User: On the strands of this target, an RHS repeat superfamily protein from Neisseria, a lone glutamate sits close to tyrosines, and a 94-residue minibinder is placed over it. These are the two chains.
Target: MGHTFGYHYDKARRLVGLTNENGARYRFAYDVLDRLIAESGFDHKLTGYRYNAGNELVEQREFGDDASLAAKLMAQLGGQPVPKKDATPLSDDLDSQTPLRITEFKRDILGRLIHTLARDNDKVQETAYQYDLDGNLVRATNSQSIT
Starting minibinder: RLELIQVFFLQDGTNRDPDLDIEARPDGTVIIRTRDGDEVVFDVRRPNPRQPRSRGGILVLEMEILADRPDELIVRVQVLVGSEIRIILFAFRQ

Folding the sequences together gives this model.
Amino acid sequence: MGHTFGYHYDKARRLVGLTNENGARYRFAYDVLDRLIAESGFDHKLTGYRYNAGNELVEQREFGDDASLAAKLMAQLGGQPVPKKDATPLSDDLDSQTPLRITEFKRDILGRLIHTLARDNDKVQETAYQYDLDGNLVRATNSQSIT
Amino acid sequence: RLELIQVFFLQDGTNRDPDLDIEARPDGTVIIRTRDGDEVVFDVRRPNPRQPRSRGGILVLEMEILADRPDELIVRVQVLVGSEIRIILFAFRQ
């Protein structure tokens, strides 16, 4: 029963998985630009990531812990379903699922993070970030509201 | 006592970022420094709220313990570095 904790890499030497002592797997998927686009946790929680044209993270979507859905989507991200020419594009499959929590990372025209907005059911958690004239982060203000 | 075994930068799946220096102490304190001298210090065993201030443009946004077993600790940390958000996995032996 004692599995050793394992680290798994693809042929490009990117970390694509962890195996814990119980044999459960944590999985990571990347796009063609080597950006992390999805992960599936040991509890099968699926998380998706979106980037802007400057390759900056702008959105994180957390889905439920549905093991069947996580296995299906991560296999499609691994690129080997049997009928491959009918495979749905990766981002379209994630976009068709309803997330449990959406976190948005808002940036100003200089690319600085100014606002984080996390929505989960009817709750909204916000953090606003302020910078001085030299660009140093000087304040973060947290708030929570129910919609 | 913690011993850092591996660091992974999950956004490209590598274990090195030339712009970041990472120091891990046996008590679970981790220090991330940039080339510009910005620094954030956090405790991987205590995922307390991220401080609203950082030294410079570096801040811990989220921390999640992925595995906490008698001989291993795996922690996922989301860090703001300038305009970028880095997702870093720390693997410790304990």
What does the binder put against that glutamate, and what surrounds it?

Reply: The glutamate is the target's Glu39. The binder's Arg76 forms a salt bridge with it and a hydrogen bond to the target's Tyr49. Around this polar spot the contact is mostly greasy: binder residues Phe8, Leu10, Leu66, Ile74 and Ile85 lie against target aromatics and leucines. Every structure and every outcome discussed here is computed; none is measured.

User: Step 1 is tyrosine in place of Leu10, in a binder loop. How does it fare?

Reply: It is strongly disfavored by the calculation, so the starting design stays the current lead. Leu10 rests on the target's Phe28 and Leu36, and Tyr10 still reaches both, but the whole binder shifts in the model. A likely reason is size: the larger ring may not fit where leucine does.

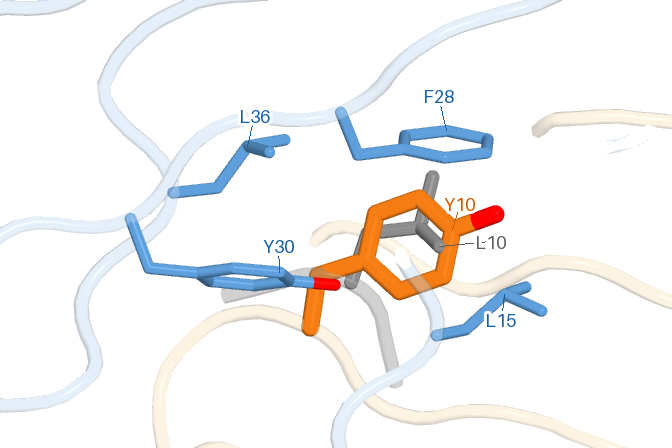
Tyrosine in place of Leu10, near the target's Leu15, Phe28, Tyr30 and Leu36; the old side chain is gray, the new one orange and the target's residues blue. Here and below, any dashes link polar atoms that lie close in one sampled model; the text counts only contacts that most of the models share.

User: Step 2 pairs two replacements: leucine in place of Phe8, on the first strand, and phenylalanine in place of Gly13, in a loop. What is the outcome?

Reply: The pair is predicted to destabilize the complex, and it is dropped. Phe8 covers the target's Tyr7, Tyr9 and Leu15; Leu8 keeps Tyr7 and Leu15 but loses Tyr9. Gly13 shares a backbone hydrogen bond with the target's Leu15, while Phe13 gives that up and lies against the target's Arg13, Arg14 and Asp34. The smaller Leu8 offers less surface to the tyrosines, which may contribute, but the two changes can't be separated.

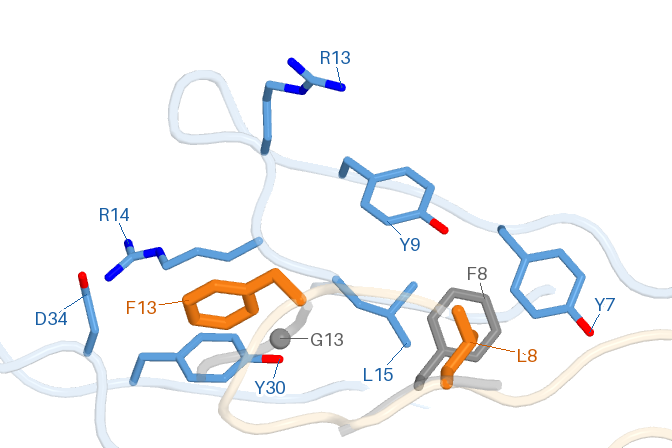
Leucine in place of Phe8 and phenylalanine in place of Gly13, with the target's Tyr7, Tyr9, Arg13, Arg14, Leu15, Tyr30 and Asp34.

User: Step 3 returns to the loop: glutamate in place of Leu10. Does a charge work there?

Reply: The calculation disfavors it by a wide margin, and the lead doesn't change. Glu10 keeps contact with the target's Leu36 and gains a hydrogen bond from its own backbone to Tyr30, yet it loses Phe28. Burying a negative charge beside greasy side chains is probably costly.

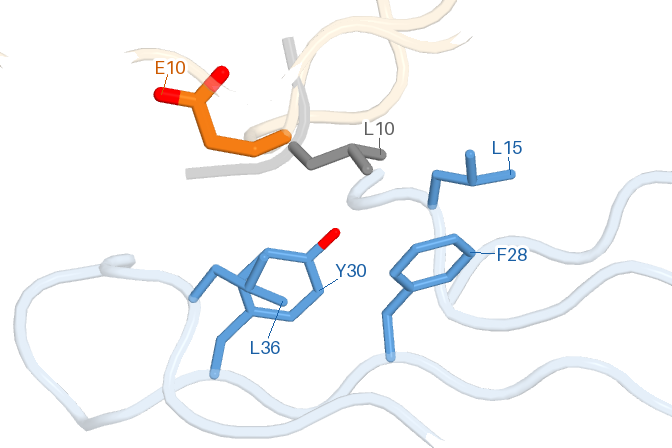
Glutamate in place of Leu10, with the target's Leu15, Phe28, Tyr30 and Leu36.

User: In step 4, asparagine goes in place of Asp43, on the fourth strand, and valine in place of Pro52, in a loop. What do they do?

Reply: Together they are predicted to be neutral, so the lead stays as it is. Neither position has a steady contact with the target before or after, which fits the lack of effect.

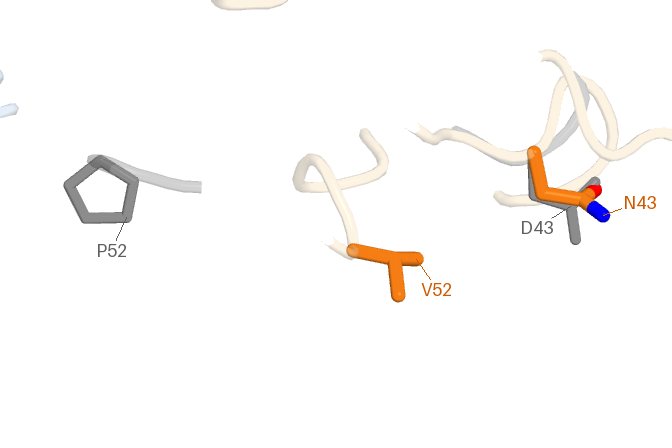
Asparagine in place of Asp43 and valine in place of Pro52, with the old binder laid onto the new pose and no target residue close enough to be drawn.

User: Step 5 goes to the glutamate: histidine in place of Arg76, on the sixth strand. What happens?

Reply: This replacement is favored by the calculation and becomes the current lead. The salt bridge to the target's Glu39 and the hydrogen bond to Tyr49 both go; His76 instead hydrogen-bonds to Glu39 and rests against it. Elsewhere, the binder's Ala67 and Arg69 now touch the target's Phe5, and Ile87 reaches Leu36, while Gly13 loses its backbone bond to Leu15. Perhaps the compact ring costs less to bury than a long, charged arginine.

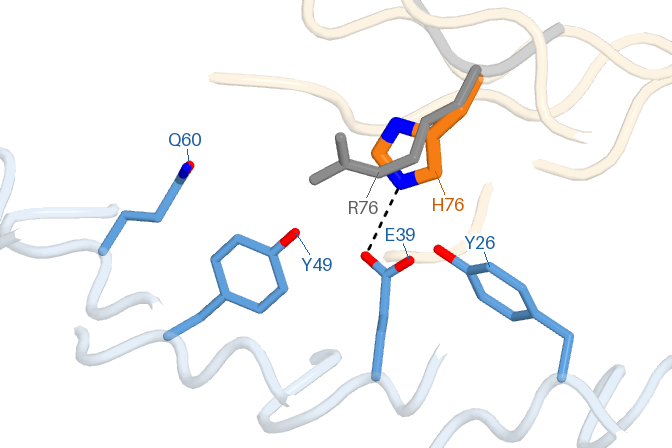
Histidine in place of Arg76, with the target's Tyr26, Glu39, Tyr49 and Gln60.

User: Step 6 combines isoleucine in place of Leu10 with histidine in place of Leu89, on the seventh strand. How does the pair do?

Reply: Badly: it is predicted to destabilize the complex strongly, and it isn't kept. In the lead, Leu10 touches the target's Leu15, Phe28 and Leu36, and Leu89 touches Leu18. For the pair, the model never settles on a trustworthy placement, so the new contacts can't be read. Nor can the blame be assigned to either change.

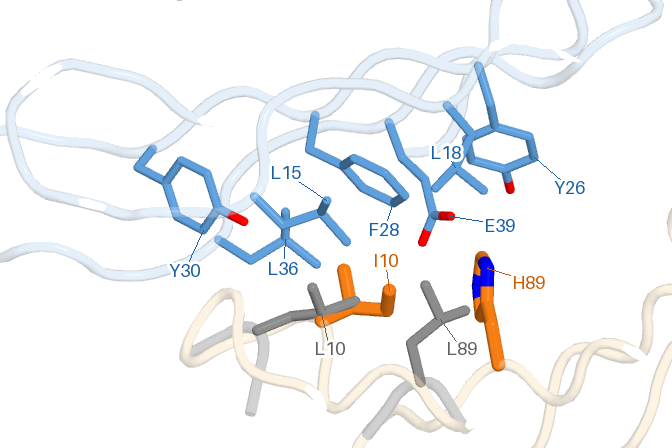
Isoleucine in place of Leu10 and histidine in place of Leu89, with the target's Leu15, Leu18, Tyr26, Phe28, Tyr30, Leu36 and Glu39.

User: Step 7 is threonine in place of Leu66, on the fifth strand. What is its effect?

Reply: The calculation disfavors it, and Leu66 stays. Both side chains lie on the target's Tyr26, but threonine is smaller and more polar, so it likely gives the ring less greasy cover. Some contacts are gained, including a salt bridge between the binder's Glu64 and the target's Lys45, without rescuing the prediction.

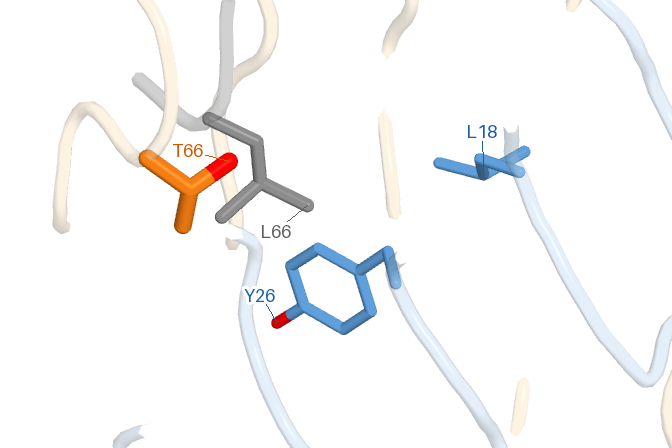
Threonine in place of Leu66, with the target's Leu18 and Tyr26.

User: Step 8 puts glutamine in place of Ile58, in a loop. Does it matter?

Reply: It does: the replacement is predicted to stabilize the complex, and it joins the lead. Ile58 has no steady contact. Gln58 hydrogen-bonds through its backbone to the target's Tyr129 and through its side chain to the backbone of Ala140, and it rests against Ala140 and Asn142. The price is some contact elsewhere, such as the binder's Leu59 with the target's Leu137. A polar side chain can bond to exposed backbone, which isoleucine's can't, and that may be the advantage.

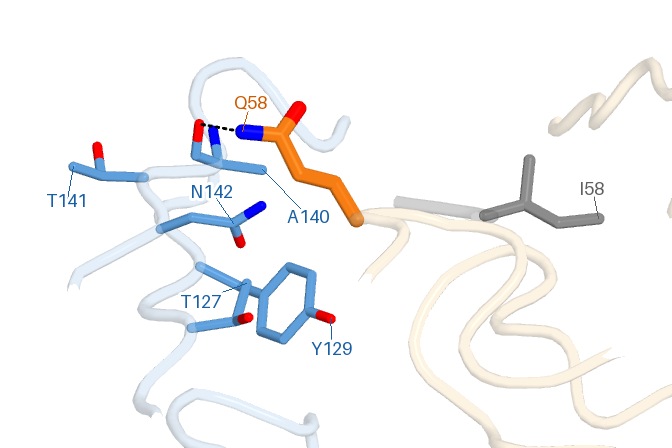
Glutamine in place of Ile58, with the old binder laid onto the new pose and the target's Thr127, Tyr129, Ala140, Thr141 and Asn142.

User: Step 9 makes two changes: arginine in place of Gln6, on the first strand, and glutamate in place of Arg69, on the fifth. What is the verdict?

Reply: The pair is favored by the calculation and is carried forward. Gln6 has no steady contact, whereas Arg6 lies against the target's Tyr7. Arg69 and Glu69 both touch the target's Phe5 and Glu21, but Glu69 brings a negative charge close to Glu21, normally unfavorable. The contacts don't explain why that is tolerated, and this step alone can't divide the credit.

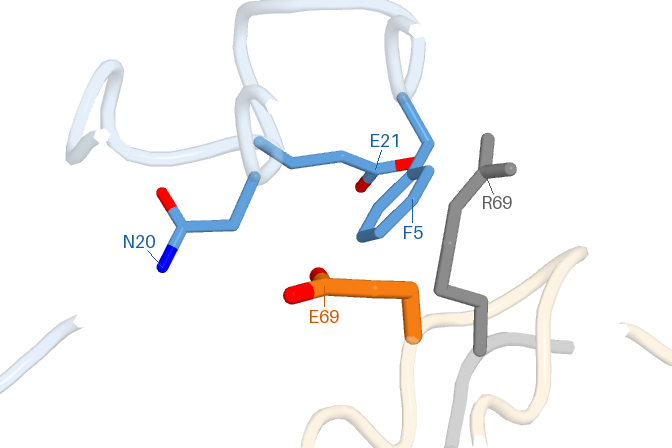
Glutamate in place of Arg69, from the step that also changes Gln6, with the target's Phe5, Asn20 and Glu21.

User: Step 10 is phenylalanine in place of Ala67, on the fifth strand. Does the added bulk help?

Reply: No, it is predicted to destabilize the complex, and alanine remains. Ala67 touches the target's Phe5; Phe67 covers Phe5 and Asn20. Meanwhile Gln58 loses its backbone bond to Tyr129, and Glu69 loses Phe5. The large ring may crowd its neighbors out of place.

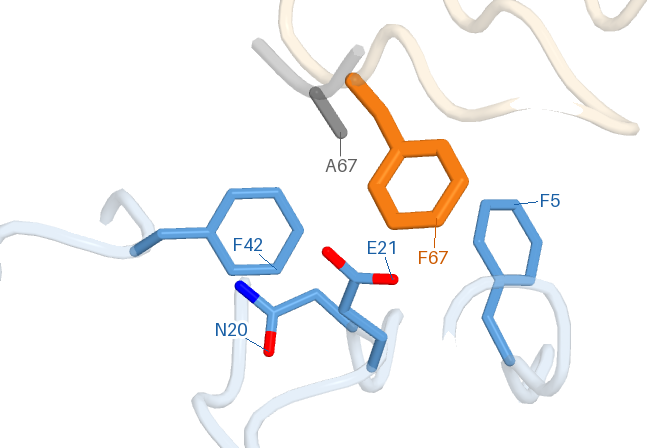
Phenylalanine in place of Ala67, with the target's Phe5, Asn20, Glu21 and Phe42.

User: Step 11 tries lysine in place of His76. How does it compare?

Reply: It is disfavored by the calculation, so histidine stays. Lys76 forms a salt bridge with the target's Glu39 and a hydrogen bond to Tyr49, much as the original arginine does, but Gln58's bond to Tyr129 is lost. As with arginine, the cost of burying a long charged chain may outweigh the salt bridge.

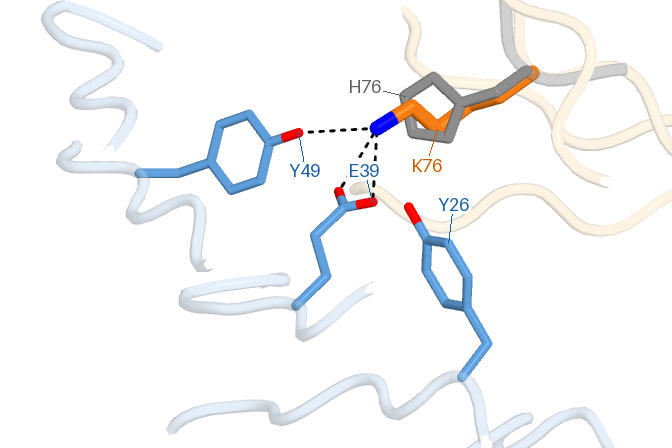
Lysine in place of His76, with the target's Tyr26, Glu39 and Tyr49.

User: Step 12 is methionine in place of Leu66. Can another greasy side chain serve?

Reply: Not as well: the complex is predicted to be destabilized, and leucine is retained. Met66 still lies on the target's Tyr26, while Gln58 again loses its bond to Tyr129. Methionine is more flexible, so holding it still may cost more, though the contacts at this position don't show a clear cause.

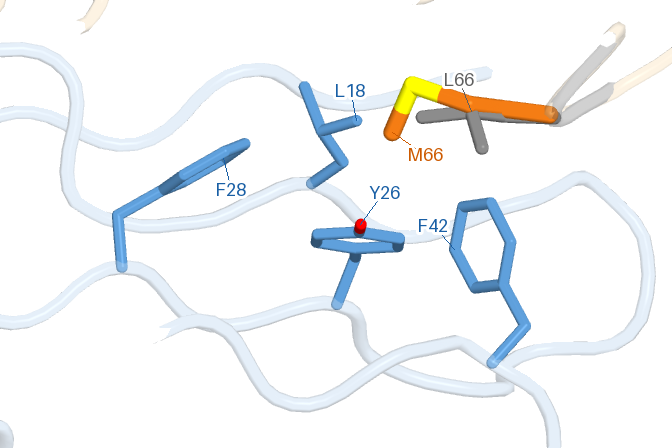
Methionine in place of Leu66, with the target's Leu18, Tyr26, Phe28 and Phe42.

User: Step 13 puts leucine in place of Ala67. Is a mid-sized side chain accepted?

Reply: The calculation disfavors this one too, and the lead is unchanged. Leu67 touches the target's Phe5 and Phe42, more than alanine does. In exchange, Gln58 loses its bond to Tyr129, Glu69 loses Phe5 and Glu72 loses Tyr7. Crowding is again the likely reason.

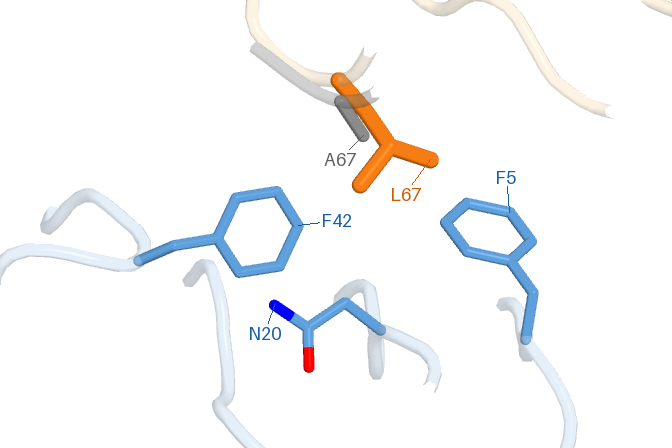
Leucine in place of Ala67, with the target's Phe5, Asn20 and Phe42.

User: Step 14 is aspartate in place of Glu84, on the seventh strand. What does the shorter acid do?

Reply: Its predicted effect is negligible, so it isn't adopted. Glu84 has no steady contact, while Asp84 forms a salt bridge with the target's Arg107. The gain may be offset by the cost of stripping water from both charges.

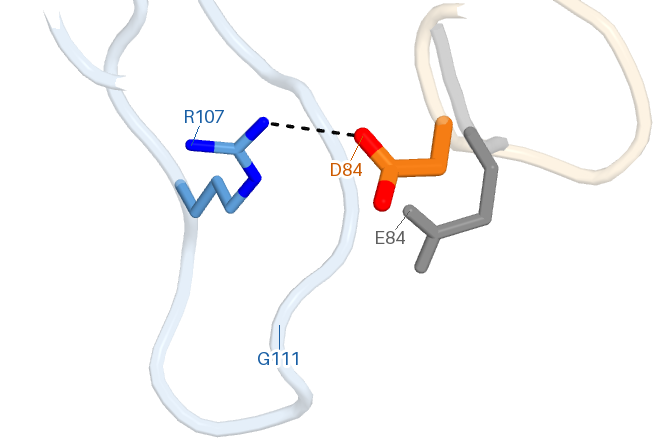
Aspartate in place of Glu84, with the target's Arg107 and Gly111.

User: Step 15 puts arginine in place of Glu69, leaving Arg6 alone. What does that show?

Reply: It is predicted to destabilize the complex, so Glu69 stays. Arg69 regains a salt bridge with the target's Glu21 and still touches Phe5, but the binder's Glu72 loses Phe5 and Ala91 loses Tyr7. With Arg6 present, then, glutamate is preferred at 69. Simple charge pairing would say the opposite; the lost neighboring contacts may be part of the answer.

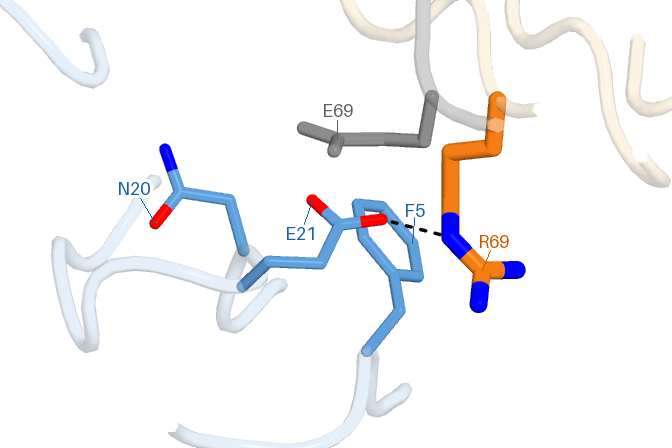
Arginine in place of Glu69, with the target's Phe5, Asn20 and Glu21.

User: Step 16 is phenylalanine in place of Leu89. How does it turn out?

Reply: The calculation disfavors it, and leucine holds its place. Leu89 touches the target's Leu18; Phe89 spreads over Tyr7, Leu15 and Leu18. But the binder's Phe8 loses Tyr7, and Gln58 loses its bond to Tyr129. The bulkier ring probably competes with Phe8 for the same surface.

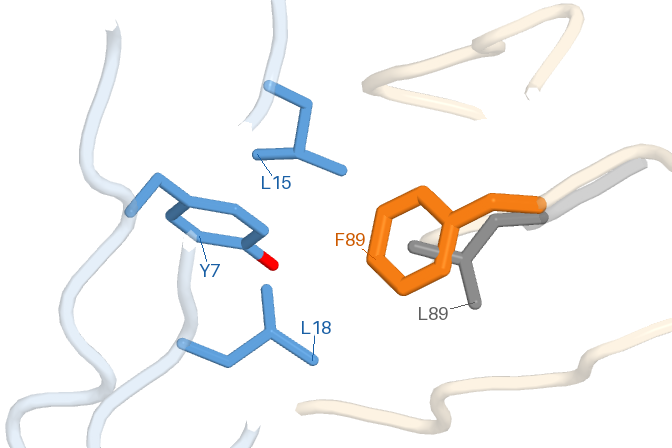
Phenylalanine in place of Leu89, with the target's Tyr7, Leu15 and Leu18.

User: Which design stands as the overall best, and what does this target want from a binder?

Reply: The best is the lead from step 9, which carries Arg6, Gln58, Glu69 and His76. It is predicted to bind far better than the starting design, and its interface is modelled with confidence.
Final design: RLELIRVFFLQDGTNRDPDLDIEARPDGTVIIRTRDGDEVVFDVRRPNPRQPRSRGGQLVLEMEILADEPDELIVHVQVLVGSEIRIILFAFRQ

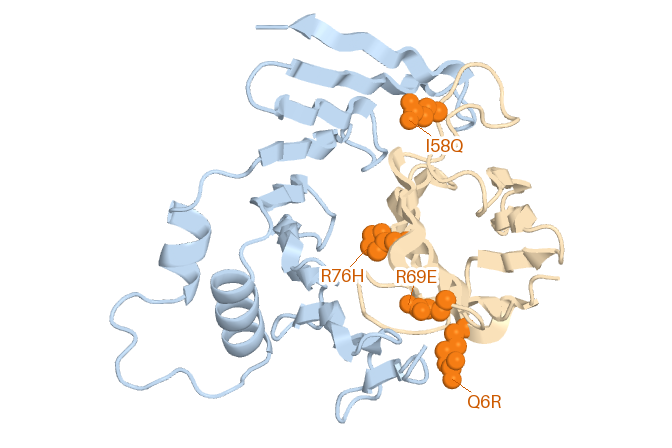
The whole final complex, with the target pale blue, the binder pale orange and the side chains that differ from the start as orange spheres.

User: And the lessons, position by position?

Reply: The predictions favor a greasy core of fitted size. Leucine is preferred at 10, where tyrosine and glutamate each fail badly; isoleucine was tried there only alongside another change. Leucine also suits 66, over the target's Tyr26, better than threonine or methionine, and 89, by Leu18, better than phenylalanine. Position 67, facing Phe5, wants a small alanine. Phe8 covers Tyr7, Tyr9 and Leu15, but its replacement was tested only together with that of Gly13.

The polar positions need more care. At 76, histidine beside Glu39 is preferred to arginine or lysine, even though both form salt bridges. At 58, glutamine is preferred to isoleucine, and its bond to Tyr129 is missing in several of the weaker variants. Glutamate is preferred at 69 when Arg6 is present, for reasons the contacts leave unclear; Arg6 itself was never tested alone.

What to avoid, then, is bulk at 67 or 89, charge at 10, and the assumption that an added contact or salt bridge must help. Several replacements here gain one and are still predicted to bind less well.